# Tuning a nanobody against 3-dehydroquinate dehydratase

The target, 3-dehydroquinate dehydratase: MSAKAKILLVNGPNLNLLGRREPGHYGHHTLDSIVQNMKNTANSADVELEHIQSNAEHELIDAIHSTDANFIIINPAAFTHTSVAIRDAILGVAIPFIEVHLSNVHAREPFRHHSYFSDKAVGVICGLGADGYQFALKSAINRLQGPSA

The starting nanobody: QVQLVESGGGLVQAGGSLRLSCAASGRTGILNAMGWFRQAPGKEREFVAAINLNGGSAYYADSVKGRFTISRDNAKNTVYLQMNSLKPEDTAVYYCAARVRRSKEYTEETFHYWGQGTQVTVSS

The two are predicted to dock like this:
């Protein structure tokens, strides 16, 4: 059994397409590059980062049920606005989490303004692009390295 | 990086009560759960009780259900084991234990940090 802390990064539907169109566009990041940079950051802090991206709701639920992680970072994508099931999965395992969105969901369509996650999240980061993942990661690492609440 | 210090052990008459304390220090933010195991002379170390530090759920061995209560004080990183209706068979060294990774099992192998132990002796 490892004594090393673990963070589970959960990415919802369609995030696998991030940065895969229009090669050479400045400022675009692929999901793989974002995840690798986060793994490098976590490894530097002696924290393990595990990642899942899926378009299938049940795959995300099963990963949450089976994880031994201390903390979750979740970008639920479209499931933000529809998935009581993923919400209940996270609450059922009682793992603290940060909700992340690449875009500012509050500046988009009205149906994106409500989240099934935000009321229970440790915090929400939106509208900061790929940087939001790193900010969430830093916050999670700081929380794991301090005294327990 | 995590240190656990038990206190509160001692001698008590059967039917009596004791309260054990375990203070955690160091890098405690990584901890998922804390709990208690015990080892009687000539026996294997066995699970007694544990509390999940994120949700507060408590788990008990069948032999202590209804008699022992585990609780915590988050401000002090301390867990307590209230032991009521003590029996001679509760005599053991009680070890505080803590784990980093979540697990559905409450076995010795799932706990990463251990205290030095405190003796509880229940006289007949």
């Amino acid at each position: 059994m490892s004594a090393k802390a673990k963070i589970l990064l959960v990415n919802g539907p369609n995030l696998n397409l991030l940065g895969r169109r229009e090669p050479g566009h400045y400022g675009h990041h692929t999901l793989d590059s974002i995840v690798q940079n986060m793994k490098n950051t976590a490894n530097s802090a002696d924290v393990e980062l595990e990642h899942i991206q899926s378009n299938a709701e049940h795959e995300l639920i099963d990963a949450i049920h089976s994880t031994d992680a201390n903390f979750i970072i979740i970008n639920p994508a479209a499931f933000t606005h529809t998935s009581v099931a993923i919400r209940d999965a996270i609450l059922g395992v009682a793992i603290p989490f940060i909700e992340v969105h690449l875009s500012n969901v509050h500046a988009r369509e009205p149906f994106r303004h409500h989240s099934y996650f935000s009321d229970k999240a440790v915090g929400v980061i939106c509208g900061l692009g790929a940087d939001g993942y790193q900010f969430a990661l830093k916050s999670a690492i700081n929380r794991l390295q301090g005294p327990s609440a | 990086q995590v240190q656990l210090v038990e206190s509160g052990g001692g001698l008590v008459q059967a039917g009596g009560s004791l309260r054990l304390s375990c203070a955690a220090s160091g890098r405690t933010g990584i901890l998922n759960a804390m709990g208690w195991f015990r080892q009687a002379p000539g026996k294997e170390r066995e699970f007694v009780a544990a509390i999940n530090l994120n949700g507060g759920s408590a788990y008990y061995a069948d032999s202590v259900k209804g008699r022992f209560t585990i609780s915590r004080d988050n401000a002090k990183n301390t867990v307590y084991l209230q032991m009521n209706s003590l029996k001679p068979e509760d005599t053991a060294v009680y070890y505080c234990a803590a784990r980093v990774r979540r697990s559905k099992e409450y076995t010795e192998e799932t706990f990463h940090y251990w205290g030095q132990g405190t003796q509880v002796t229940v006289s007949s």

The site combines the target's two ends, M1 to K6 and R143 to A149, with E48 and the stretches around D68 and I95. The binder's CDR1 meets the C-terminal end, CDR2 lies by P96, and CDR3 runs between the N-terminus and I95. Numbering is sequential along each chain, not by an antibody scheme.

All structures and binding effects here are predictions from modeling, not measurements. Each candidate is built on the best design so far and compared with it.

## 1. S103G/Y113S

Our calculations indicate that S103G/Y113S disfavors complex formation. The binder's S103 has no steady contact and Y113 only grazes target A3, yet the candidate has no reliable pose. Contacts do not explain this, though both residues may help shape CDR3.

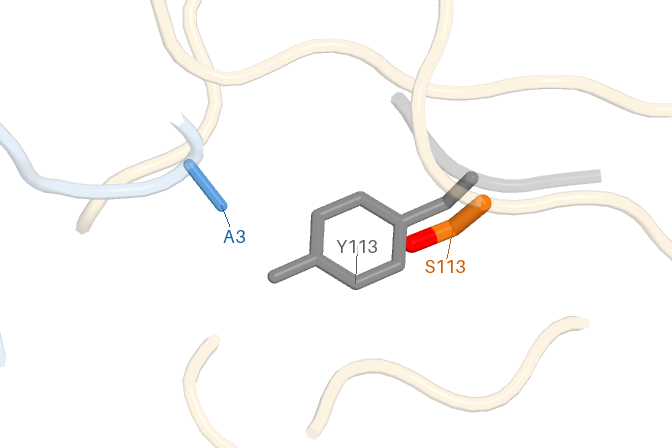
Y113S beside target A3, with the old side chain gray, the new one orange and target residues blue. Each close-up shows one of several predicted models, with close polar atoms joined by dashes; the discussion ignores those that don't recur across predictions.

## 2. R27Y/R102V

If the binder acquires R27Y/R102V, the complex is predicted to be less stable, and its pose becomes uncertain. R27 rests on target Q145, while R102 hydrogen-bonds to the backbone of T67 and lies against D68, V93 and I95. Valine lacks that reach and polar tip, but either substitution could be responsible.

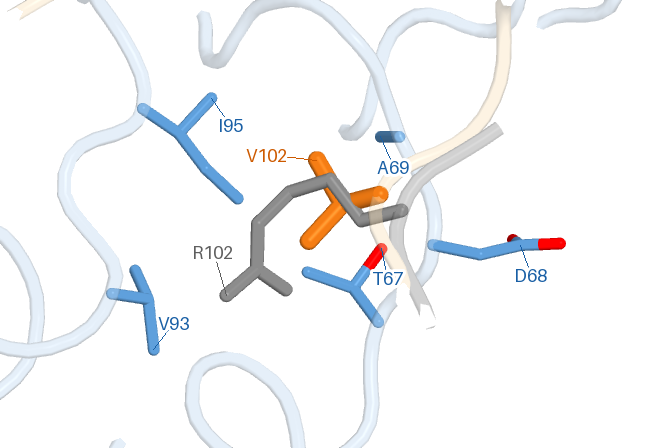
R102V with target T67, D68, V93 and I95.

## 3. R101L

R101L seems unfavorable to binding in the model, leaving no convincing pose. R101 forms salt bridges with target E48 and D68 and hydrogen-bonds to the backbone of K4. Leucine's side chain can do neither, so these interactions probably outweigh any repulsion from the target's nearby K6.

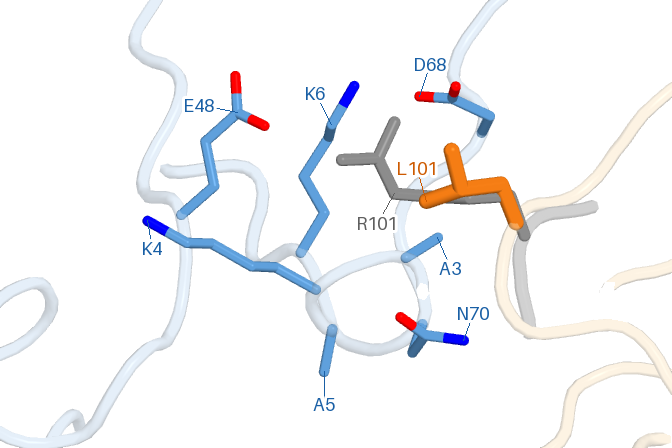
R101L among target K4, K6, E48 and D68.

## 4. R101G/R102K

Adding R101G/R102K is expected to weaken binding, and the binder cannot be placed with confidence. Glycine removes the side chain that pairs with target E48 and D68. A positive charge next door evidently does not compensate, although lysine's own effect is unknown.

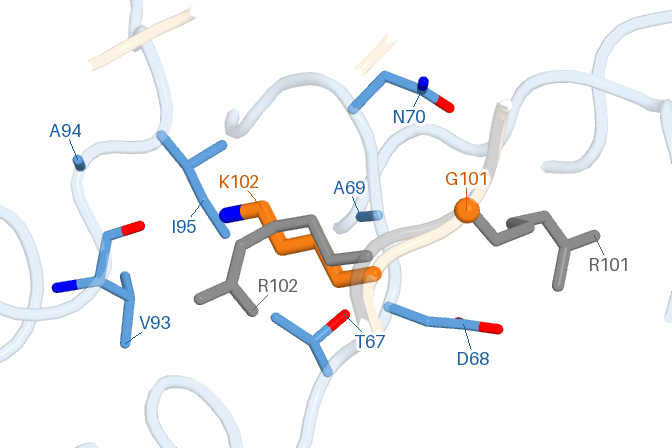
R101G/R102K laid onto the earlier design's pose, near target T67, D68, V93 and I95.

## 5. H112N

Here we model H112N, and it appears to enhance binding. H112 hydrogen-bonds to the backbone of target S2 and leans on A3, whereas asparagine only brushes M1, S2 and A3. R102 also loses its backbone bond with target D68, so the contacts offer no explanation for the gain. H112N is carried forward.

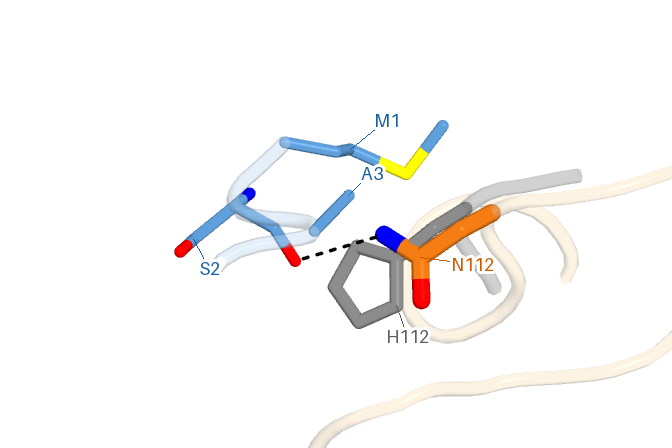
H112N beside target M1, S2 and A3.

## 6. V100F/R101H

By our calculations, V100F/R101H strongly disfavors the complex, and no dependable pose emerges. V100 sits against target A3, with its backbone bonded to N70. Phenylalanine may crowd that spot, while histidine, short and mostly neutral, is a poor stand-in for arginine's salt bridges.

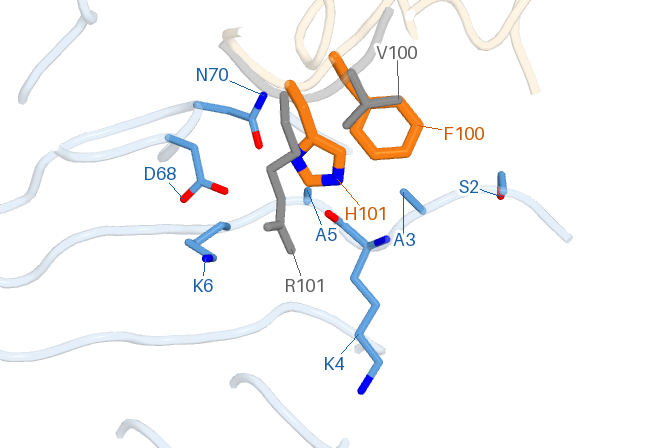
V100F/R101H with target A3, K4, K6, D68 and N70.

## 7. G55S/V100L

With G55S/V100L, the modeled complex is far less stable and has no settled pose. G55 hardly reaches target A94, while V100 is in direct contact with A3. Leucine keeps the hydrophobic character, so a poorer shape match is plausible, but this pair alone cannot assign the loss.

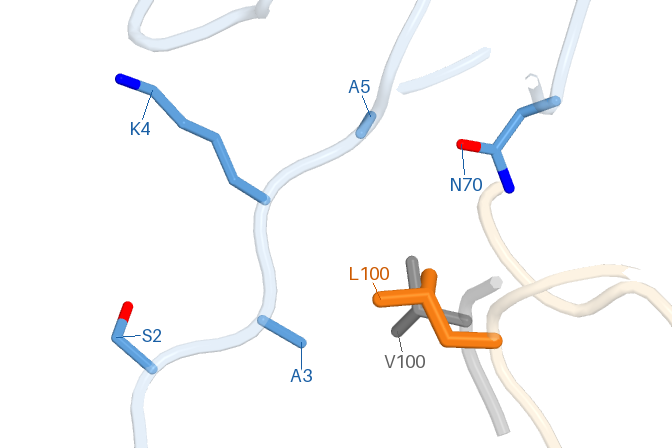
V100L near target A3, A5 and N70.

## 8. I30M/G55S

I30M/G55S looks highly favorable to binding in the prediction. Like isoleucine, M30 lies against target L144 and makes backbone hydrogen bonds to N70 and L144. S55 still only skims A94, and R102 regains its backbone bond with D68. Flexible methionine may fit more comfortably, but the contacts change little for so large a gain, and neither substitution is isolated.

Both are kept. Since serine is accommodated here, V100L becomes the likelier cause of the previous loss.

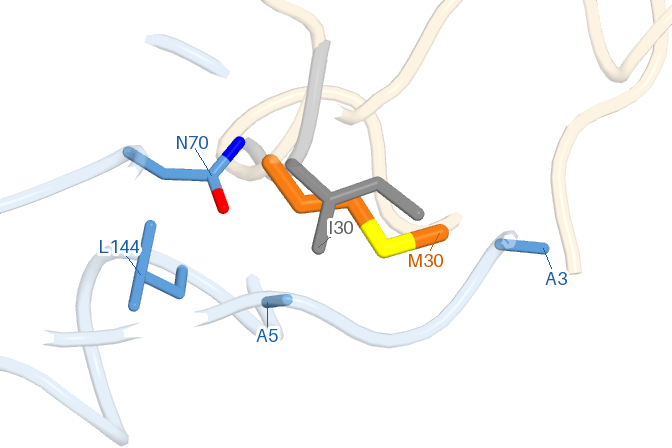
I30M with target A3, A5, N70 and L144.

## 9. M30W/S57D

Introducing M30W/S57D should make binding weaker, according to the model. Tryptophan keeps the backbone bonds and adds contact with target K4 and A5, but the binder's T28 loses the hydrogen bonds it has by now formed with target S148. Position 57 has no steady contact either way. The bulky ring may gain its packing by displacing CDR1.

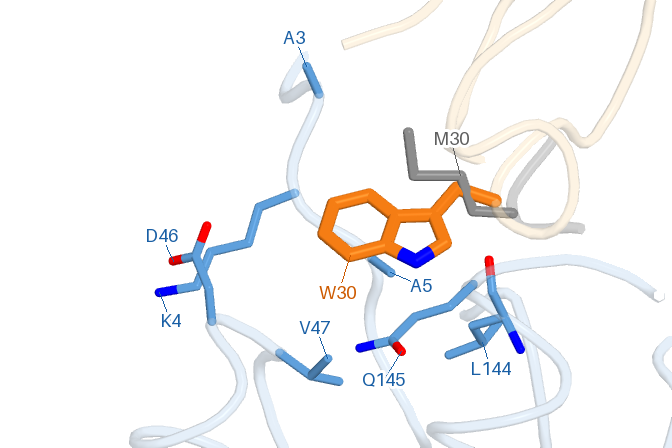
M30W among target K4, A5 and L144.

## 10. S55W/V100E

The modeled pair S55W/V100E appears to impair binding severely, with no trustworthy pose. Glutamate would put a charge against the methyl group of target A3, and tryptophan adds considerable bulk near A94. Either could be costly.

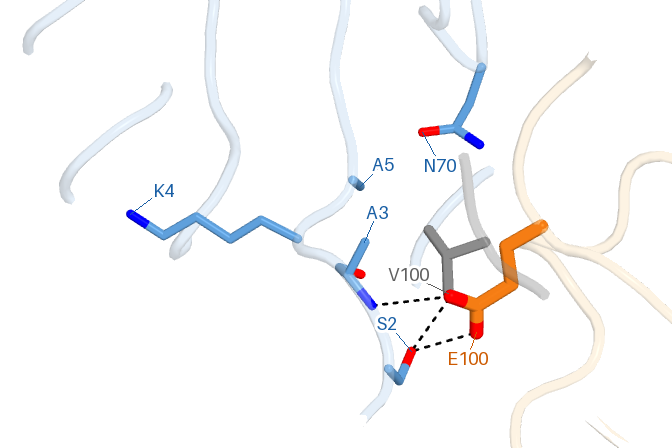
V100E near target A3, A5 and N70.

## 11. R101N/R102L

We calculate that R101N/R102L heavily disfavors complex formation, and the pose is again unresolved. Asparagine cannot form the salt bridges to target E48 and D68. Leucine might still pack near V93 and I95, but its side chain cannot replace R102's hydrogen bonds, which now reach the backbone of both H65 and T67.

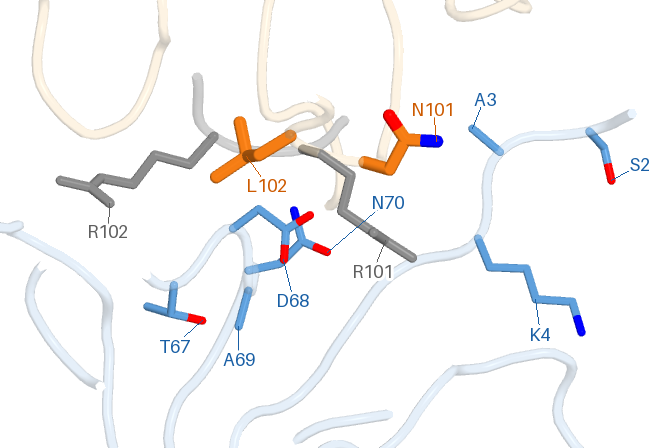
R101N/R102L with target K4, T67, D68 and N70.

## 12. G29L/N112D

Assuming the binder takes on G29L/N112D, we predict a less stable complex. Leucine gives up G29's backbone bond with target G146 for glancing contacts nearby. T28's backbone-mediated bonds with S148 and M30's backbone bond with L144 also go, suggesting that glycine allows a close approach. Meanwhile, D112 keeps contact with target A3 but lacks the bonds that N112 now makes to the backbone of M1 and S2, so both sites may contribute.

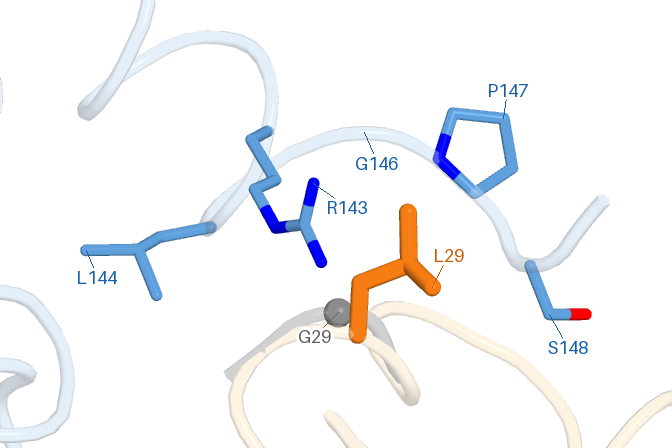
G29L beside target R143, L144, G146, P147 and S148.

## 13. N54F/S57D

In the model, N54F/S57D seems to favor binding. N54 lies against target A94, whereas phenylalanine settles on I95 and P96, a nonpolar surface well suited to an aromatic ring. The binder's N52 also gains a hydrogen bond to the backbone of A94. D57 has no lasting contact, making F54 the likelier contributor, though it is not tested alone. Both are carried forward.

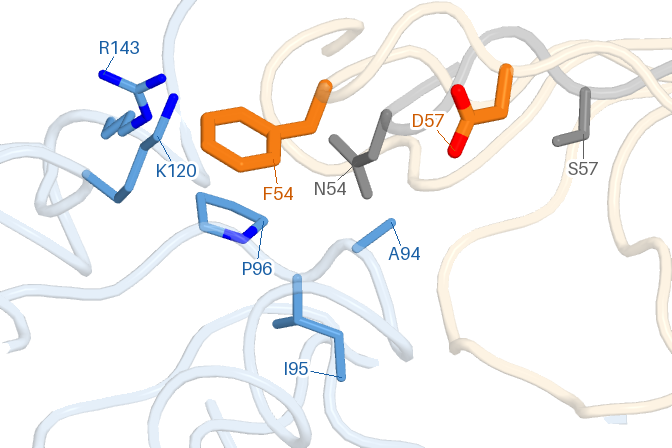
N54F/S57D near target A94, I95 and P96.

## 14. G26P/S55Y

Adding G26P/S55Y is expected to leave binding about the same. Tyrosine covers target A94 and I95 and bonds to the backbone of I95, while proline loses glycine's faint contact with P147. F54 trades I95 for target V122, and R27 picks up P147 as T28 loses hydrogen bonds to S148. Gains and losses may cancel, and the pair is not kept.

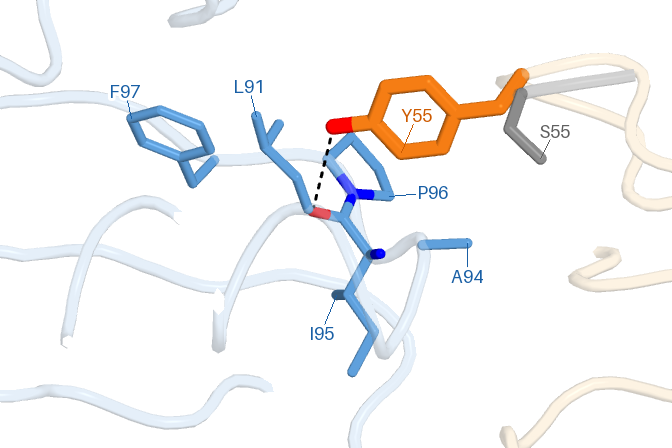
S55Y with target A94, I95 and P96.

## 15. F54V

Modeled on its own, F54V appears to impair binding sharply. Valine leaves target I95 and P96 and scarcely reaches A94. N52 loses its bond to A94, and R102 its contacts with H65 and V93. Hydrophobicity alone seems insufficient: the ring's reach probably matters, and may steady neighboring contacts too.

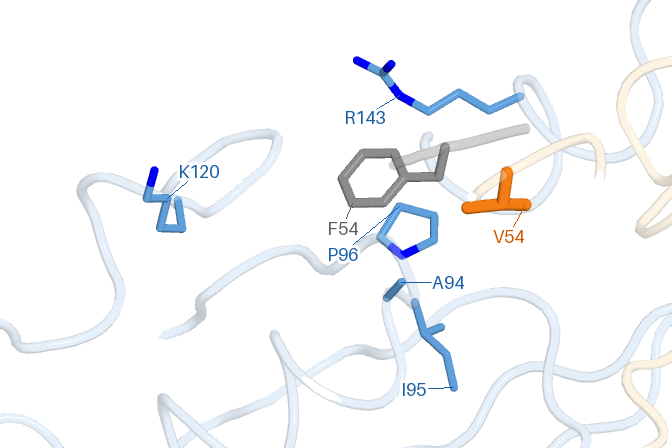
F54V near target A94, I95 and P96.

## 16. N52I

Our calculations indicate that N52I is roughly neutral for complex formation. Isoleucine replaces the hydrogen bond to the backbone of target A94 with a light touch, so that bond seems to contribute little overall. N52 stays.

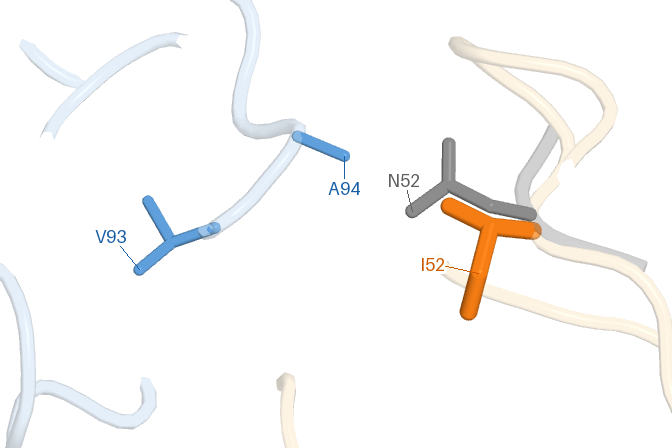
N52I beside target V93 and A94.

## 17. N52V/R101Y

Given N52V/R101Y, the complex is predicted to be much less stable, with no credible pose. Valine removes a hydrogen bond that just proved dispensable in the model. Suspicion therefore falls on tyrosine, which is long but offers no positive charge to target E48 and D68.

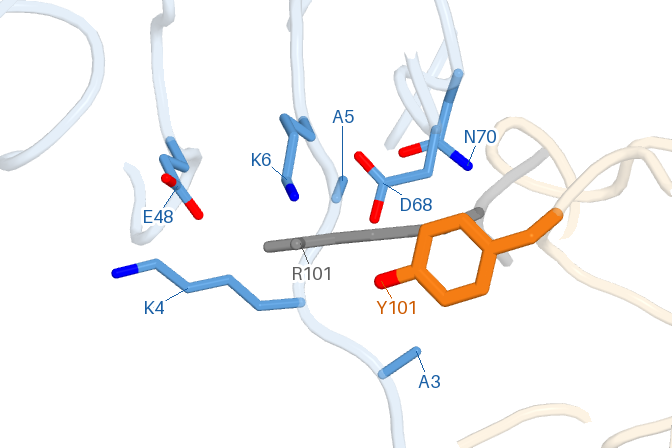
R101Y among target K4, K6, E48 and D68.

## What the predictions favor

The best design overall is candidate 13, which carries I30M/N54F/G55S/S57D/H112N. It is predicted to bind far better than the start, with a confidently modeled interface.

Its sequence: QVQLVESGGGLVQAGGSLRLSCAASGRTGMLNAMGWFRQAPGKEREFVAAINLFSGDAYYADSVKGRFTISRDNAKNTVYLQMNSLKPEDTAVYYCAARVRRSKEYTEETFNYWGQGTQVTVSS

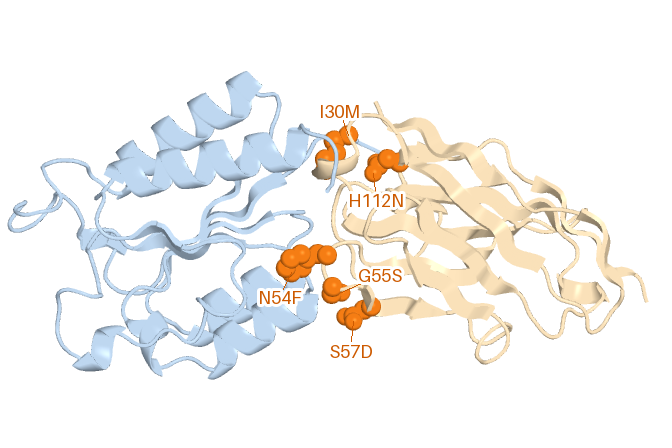
The final complex, with the target pale blue, the binder pale orange and side chains that differ from the start as orange spheres.

In CDR3, the predictions favor arginine at binder position 101, paired with target E48 and D68. Every candidate replacing it fares worse. They also support keeping R102, which spans the backbone of H65 and T67 and the V93/I95 patch, and a compact hydrophobic V100 against A3 and A5, although neither position is changed alone. At 112, asparagine is preferred to histidine.

In CDR2, the clearest preference is for a large aromatic side chain, F54, on target I95 and P96. Position 52 tolerates losing its hydrogen bond, and the small S55 and the D57 side chain have no demonstrated role of their own.

In CDR1, the favored arrangement has a flexible, medium-sized M30 on target L144 and glycine at 29 against G146, with T28 and framework N77 hydrogen-bonding to S148.

The models argue against removing the charge at 101 or shrinking the ring at 54. More tentatively, they discourage bulk or charge at 100, large side chains at 29 and 30, and changing S103 and Y113 together. Extra contacts bring no predicted benefit in the candidates where CDR1 also loosens its hold on the target's C-terminal tail.